Interviewer: This site on a bacterial GIY-YIG domain-containing protein mixes arginines and lysines with exposed nonpolar groups. How does a 70-residue minibinder cover a surface that is both charged and greasy?

The target is: MVYVYILRSSKNGSYYIGCTNSVEKRIIQHNSDRVRSTRAGKPWILLHTEEYSTLAMARRRETQIKRWKSRAAIERLIKKS

The starting binder is: MTANEAFDIMQDAEDEMTPEEMVVFLRDFAAQLAREGASPAVRQIIREFLEYADYYERFPKEYAKPYFLQ

The two are predicted to dock like this:
Amino acid sequence: MVYVYILRSSKNGSYYIGCTNSVEKRIIQHNSDRVRSTRAGKPWILLHTEEYSTLAMARRRETQIKRWKSRAAIERLIKKS
Amino acid sequence: MTANEAFDIMQDAEDEMTPEEMVVFLRDFAAQLAREGASPAVRQIIREFLEYADYYERFPKEYAKPYFLQ
């Protein structure tokens, strides 16, 4: 299984969208210094996950969410979950 | 190599590399695995990472990992 996930920065309120095969492991990585792109926004809080059977499906969804370029749309998605 | 192990290797690389570096890495990795015999599942995961890196390199505004500030 591959998961699409959405994090929110406690520091600055930014959202991060990604894919992973393990959400628990990935959140730990984001809240360490391991992921360059998210390091500055620590700590990150998990707000939303979606499960997909393949990486292709998860990547397609990740790209779709990123293309919204809309904080309000992301927040509506999180509220429904 | 399993599909999950391949995913972990490629995600670790993606975390540290520019899209240009990732394209080179994935092409080299794919060539090595073709010589050694990669499973269809592993080949598909490499293709997906390569497609994303290629799109991000060409369309960085559209495929960047966005941060939204209030």

Designer: Every structure and effect discussed here is a computational prediction rather than a measurement. I'll label target residues as such; all others are the binder's. Initially, helix 1 pairs D8, D12, E14 and D15 with target K25, R34, R59 and R26, respectively. F7 rests against target T20, N21 and L55, and Q11 hydrogen-bonds to the backbone of target C19.

Interviewer: Is D8Y/E16Y predicted to bind more strongly than the start, or more weakly?

Designer: Neither, so the start remains the current lead. In helix 1, Y8 rests on target N21, giving up a hydrogen bond there and the salt bridge to target K25. Position 16 stays peripheral. The new packing may offset the lost polar contacts.

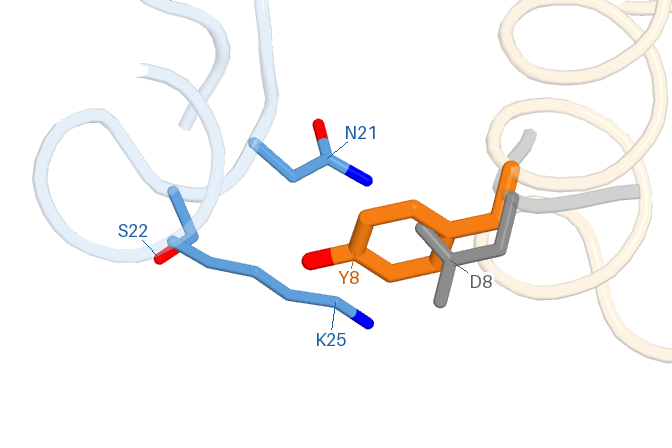
D8Y is shown by target N21 and K25, with the old side chain gray, the new one orange and target residues blue. These views use one predicted model apiece and draw its polar contacts as dashes; the description keeps to bonds found in a majority of the models.

Interviewer: How is predicted binding affected by E48D/Y56F?

Designer: Positively, and this becomes the current lead. In helix 3, E48 only grazes target L55, whereas D48 sits against it and hydrogen-bonds to its backbone. The shorter side chain plausibly positions the carboxylate better, though F56, which has no stable target contact, may also contribute.

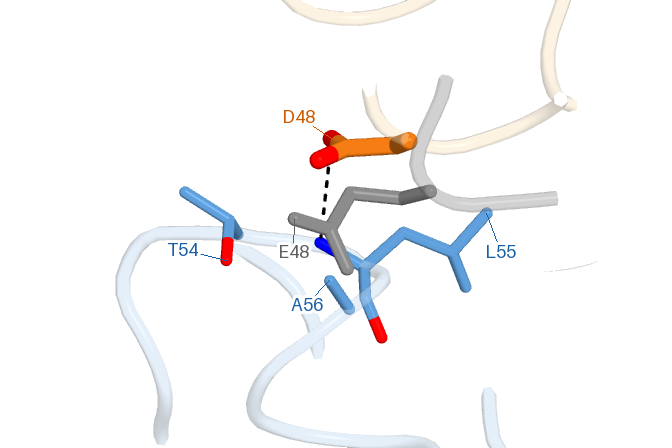
E48D is shown by target T54, L55 and A56, with the old binder overlaid on the new pose.

Interviewer: How would D12E/F68Y change engagement with the target?

Designer: Predicted engagement is about unchanged. In the current lead, D12 has no steady partner, and E12 finds none either. In the terminal loop, Y68 settles against target S14 without evident benefit.

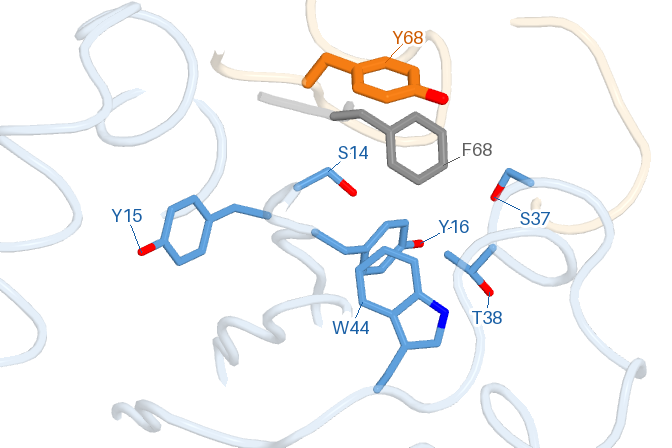
F68Y is shown near target S14, Y15 and Y16.

Interviewer: Could D12N/E14V weaken the interaction?

Designer: Yes, it is predicted to. Valine cannot keep the salt bridge from E14 to target R59, and Q11 loses its bond to target C19. Position 12 remains unengaged, so I suspect E14V, although both substitutions remove negative charge near a positive surface.

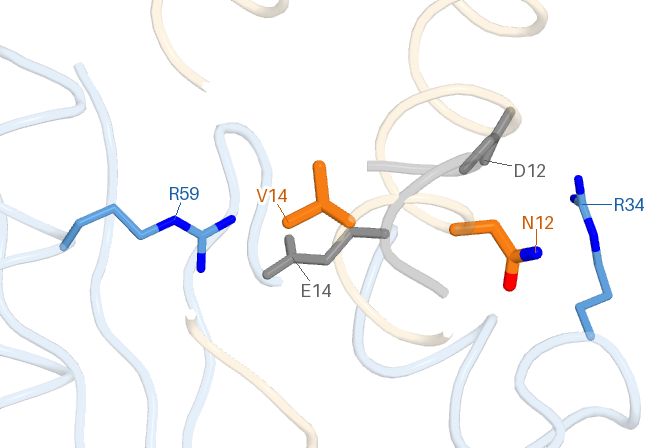
E14V and D12N are shown with target R34 and R59.

Interviewer: Does V23I/F68Y tighten or loosen the modelled complex?

Designer: Neither. Position 23, in helix 2, makes no lasting target contact with either side chain, and Y68 merely brushes target S14.

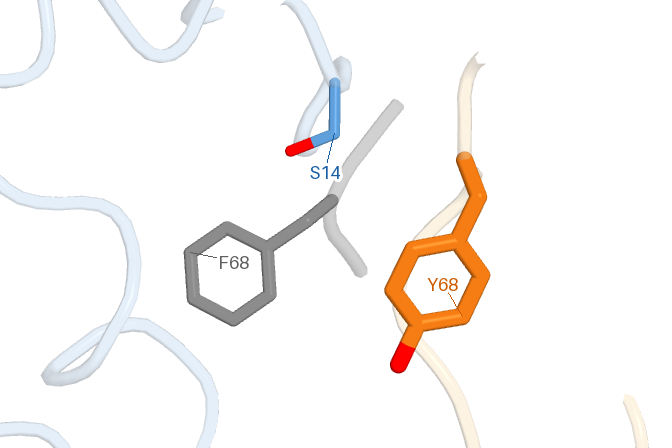
F68Y is shown by target S14, with the old binder overlaid on the new pose.

Interviewer: Is Q11K/Y63Q a stronger or weaker binder than the current lead?

Designer: Weaker, by prediction. K11 keeps the bond to target C19 but brings positive charge beside target R26. In the loop, Y63 bonds to target T63 and the backbone of target R59, while Q63 bonds only to that arginine. The E14 salt bridge also goes. Both repulsion and lost contacts could matter.

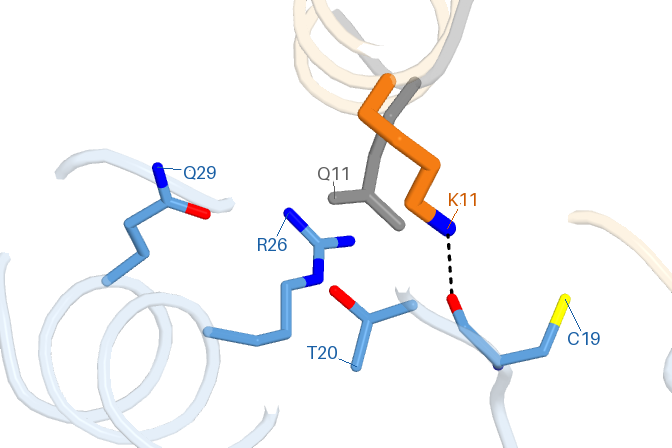
Q11K is shown near target C19, T20 and R26.

Interviewer: How does F49H/F68W affect predicted binding?

Designer: Negatively. In helix 3, H49 stays against target L55 and adds a hydrogen bond to target R59, while W68 reaches target I17, K66, K69 and I74. However, Q11 loses its bond to target C19, E16 its salt bridge to target R36, and Y55 its contact with target R60. Those losses may outweigh the gains.

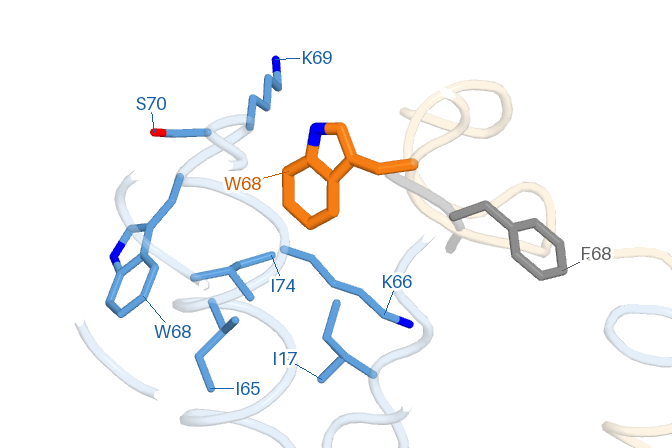
F68W is shown among target I17, K66, K69 and I74.

Interviewer: What would F7W/E62P do to engagement?

Designer: It weakens modelled engagement. W7 keeps the same partners as F7, but proline removes the loop's salt bridge from E62 to target R67, and Y63 loses its bond to target T63. Lost charge, a stiffer loop or tryptophan's bulk could each contribute.

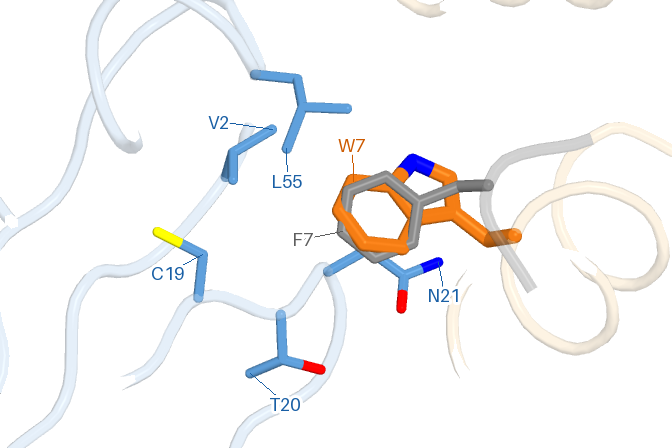
F7W is shown against target V2, T20, N21 and L55.

Interviewer: Could Y67W/L69V weaken the interaction?

Designer: Unlikely; it is expected to stay similar. In the loop, W67 lies against target I17 and K66, as tyrosine does. V69 gives up backbone hydrogen bonds with target Y15 and R71 but adds packing against target I74, perhaps compensating.

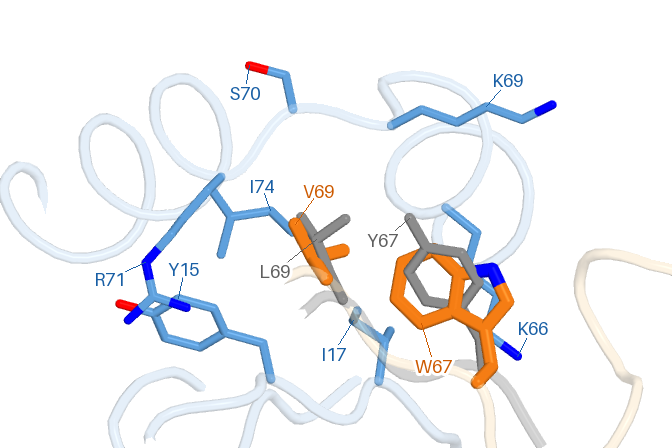
Y67W and L69V are shown near target I17, K66, R71 and I74.

Interviewer: In the model, does E51D/L69Y tighten or loosen the complex?

Designer: Neither. Shortening E51 in helix 3 loses its salt bridge to target R60, and Y69 shifts to target N12 and S14. A new salt bridge from E62 to target K69 may help balance the losses.

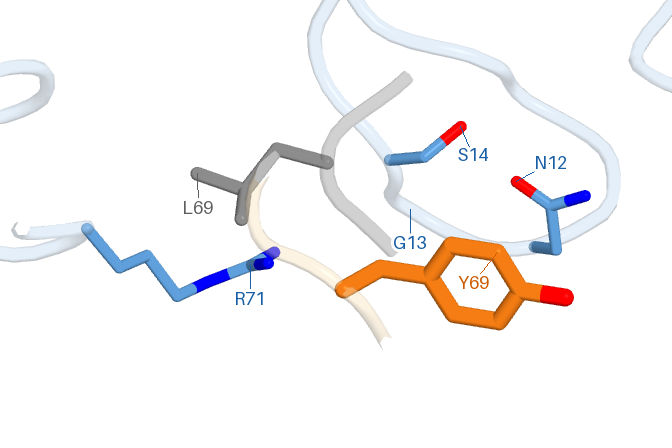
L69Y is shown by target N12, S14 and R71, with the old binder overlaid on the new pose.

Interviewer: Which describes the E16P/Y55L candidate, stronger or weaker?

Designer: Far weaker, by prediction. In the current lead, E16 pairs with target R36 and Y55, in helix 3, leans on target R60. The candidate cannot be placed reliably, so its contacts are unknown. Proline may disrupt helix 1, since it lacks a backbone hydrogen-bond donor.

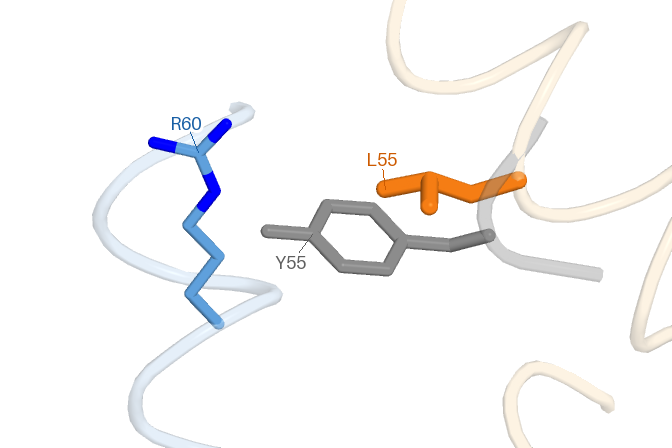
Y55L is shown with target R60.

Interviewer: How is binding affected by Y55E/F68I?

Designer: Hardly at all, in the model. E55 loses tyrosine's contact with target R60 and forms no salt bridge in its place. I68 only skims the surface around target S14 and Y15, so neither ring appears essential here.

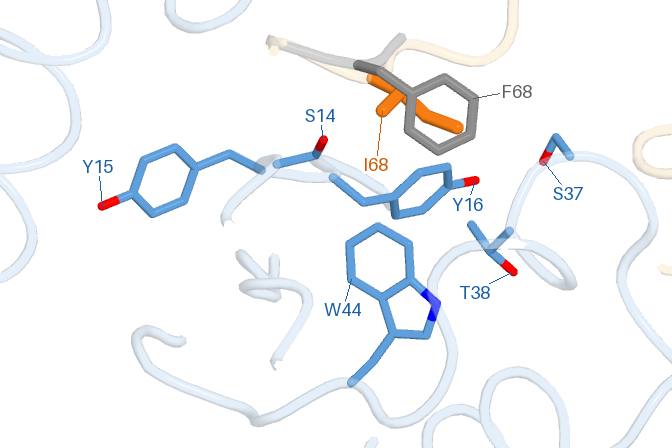
F68I is shown near target S14, Y15, Y16 and S37.

Interviewer: How would I45L/Y55L change engagement?

Designer: It strengthens predicted engagement and becomes the current lead. In helix 3, L45 reaches target L55, where isoleucine makes no steady contact. The binder's own position 55 shifts from target R60 to target R59. Leucine suits both another leucine and arginine's hydrocarbon stem, so either substitution may help.

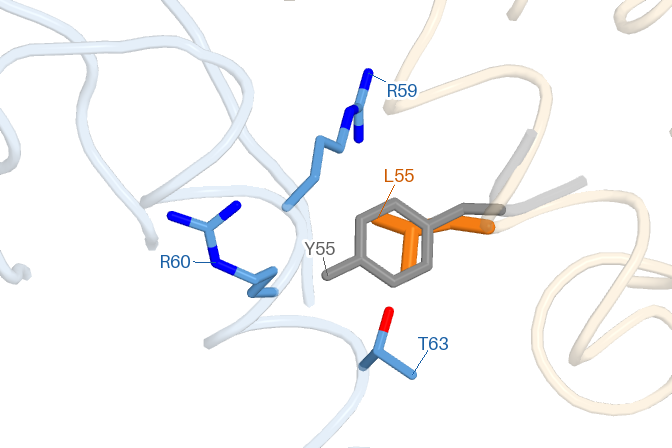
Y55L is shown by target R59, R60 and T63.

Interviewer: Could D48R/F68I weaken the interaction?

Designer: Yes, the predicted loss is large, and no dependable pose emerges. In the current lead, D48 bonds to the backbone of target L55, and F68 now rests on target Y16, T38 and W44. Since F68I is tolerated in an earlier candidate, I suspect the long, positive arginine, though losing the ring may now matter too.

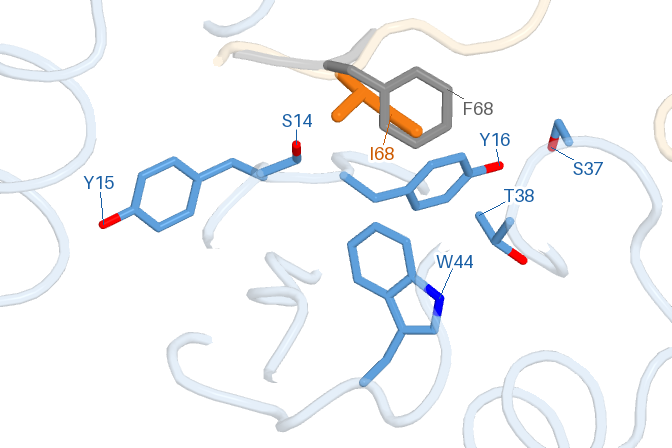
F68I is shown near target Y16, T38 and W44.

Interviewer: Does Q11I/E14R tighten or loosen the computed complex?

Designer: It loosens it greatly. The nonpolar I11 side chain cannot keep glutamine's hydrogen bonds to target C19 and T20. R14 trades target R59 for a salt bridge with target E62, but sits near target R26, probably at a cost in repulsion. D48 also loses its backbone partner.

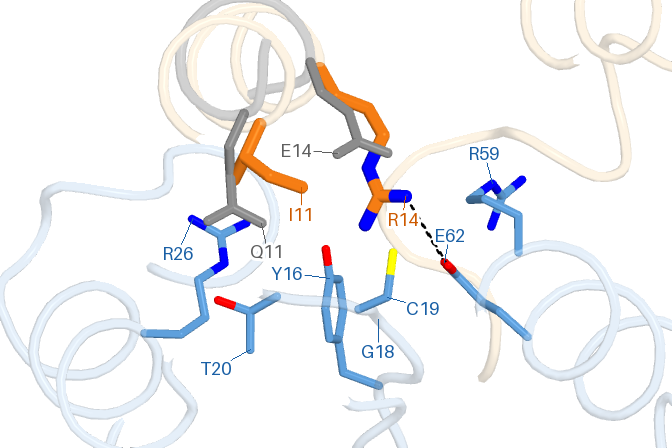
E14R and Q11I are shown among target C19, R26, R59 and E62.

Interviewer: Is F7R/E51N expected to be a stronger binder or a weaker one?

Designer: A much weaker one. R7 abandons phenylalanine's packing on target V2, T20, N21 and L55, a largely uncharged patch that seems ill suited to arginine. Neutral N51 loses the salt bridge to target R60. Q11 and D48 also lose their bonds to the target backbone, suggesting wider disruption.

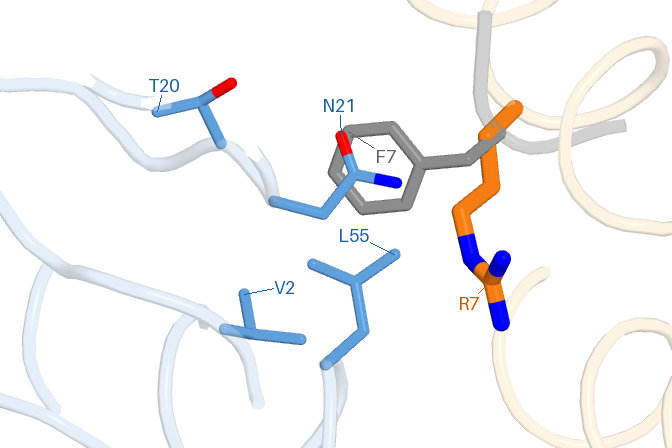
F7R is shown with target V2, T20, N21 and L55.

Interviewer: How is computed binding affected by E14Q/F59D?

Designer: Negatively. Q14 keeps a hydrogen bond to target R59 but no charge pairing. In the loop, F59 covers target T63 and R67, whereas D59 scarcely reaches that arginine. Moving the negative charge here apparently fails to repay those losses.

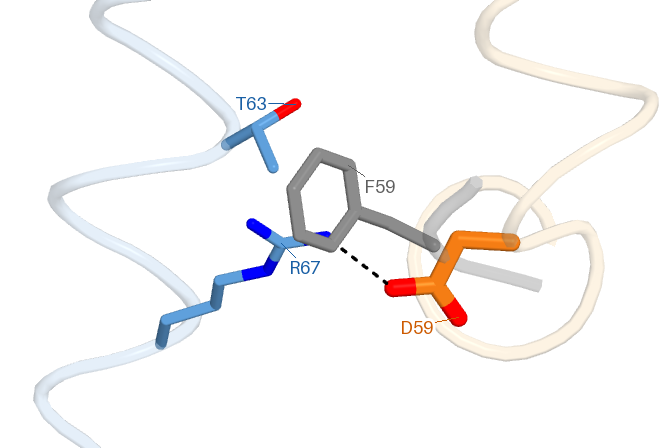
F59D is shown beside target T63 and R67.

Interviewer: What would Y52T/Q70L do to engagement?

Designer: It greatly strengthens predicted engagement, making this the current lead. In helix 3, T52 loses tyrosine's hydrogen bond to target R59 but stays against it. F56 now joins it there, and E16 regains target R36. Terminal L70 remains peripheral. The smaller threonine may let the helix settle, but the contacts don't fully explain so large a gain.

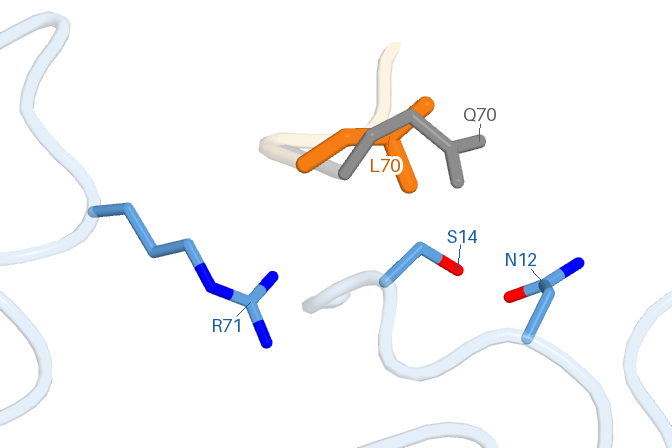
Q70L is shown near target N12, S14 and R71.

Interviewer: Could L69F/L70V weaken the interaction?

Designer: Unlikely; the prediction is similar, and the current lead stays. F69 rests on target S14, and V70 only grazes target S70 and R71. The salt bridge from E16 to target R36 disappears without apparent cost.

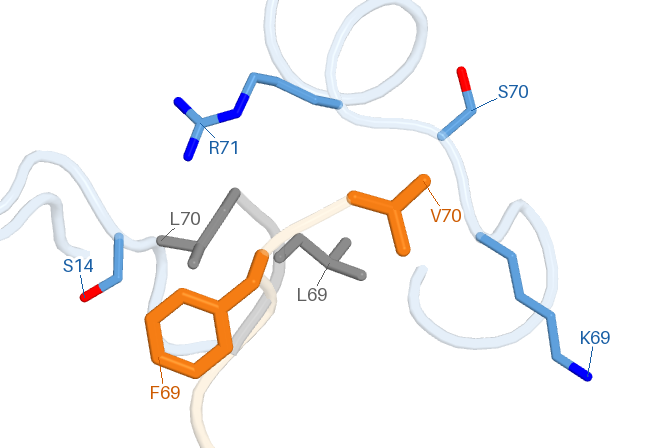
L70V and L69F are shown by target S14, S70 and R71, with the old binder overlaid on the new pose.

Interviewer: Which design ranks best overall?

Designer: The one carrying I45L/E48D/Y52T/Y55L/Y56F/Q70L, which has a confidently modelled interface and is predicted to bind far better than the start.

Its sequence is: MTANEAFDIMQDAEDEMTPEEMVVFLRDFAAQLAREGASPAVRQLIRDFLETADLFERFPKEYAKPYFLL

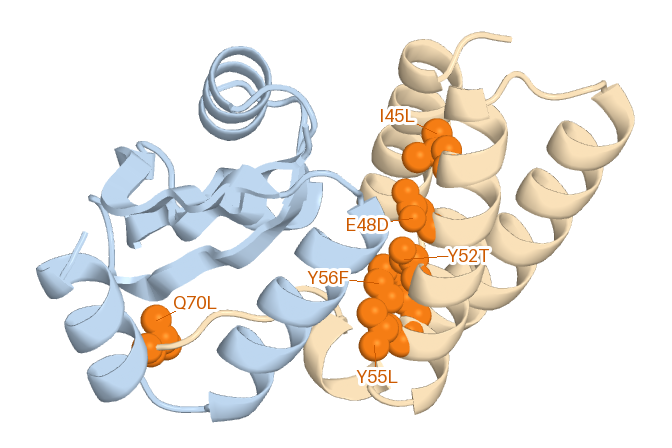
The whole final complex shows the target in pale blue and the binder in pale orange, with side chains that differ from the start as orange spheres.

Interviewer: What does this target want from a binder?

Designer: Because the substitutions come in pairs, individual preferences are inferences. In helix 1, the predictions favor an aromatic ring at 7 over target V2 and L55, glutamine at 11 for the backbone of target C19, and an acid at 14 facing target R59.

In helix 3, they favor a short acid at 48 for the backbone of target L55, with nonpolar L45 and F49 against that same residue. Compact T52 and hydrophobic L55 and F56 gather around target R59, while E51 pairs with target R60. In the loop, they favor keeping aromatic F59 and Y63 by target T63, and acidic E62 near target R67 and K69. Positions 67 to 70 are often more tolerant.

The predictions argue against positive charge at 7, 11, 14 or 48, neutralizing 14, and proline at 16 or 62. Overall, they favor meeting this target's arginines in two ways: acids at their charged tips and nonpolar side chains along their stems.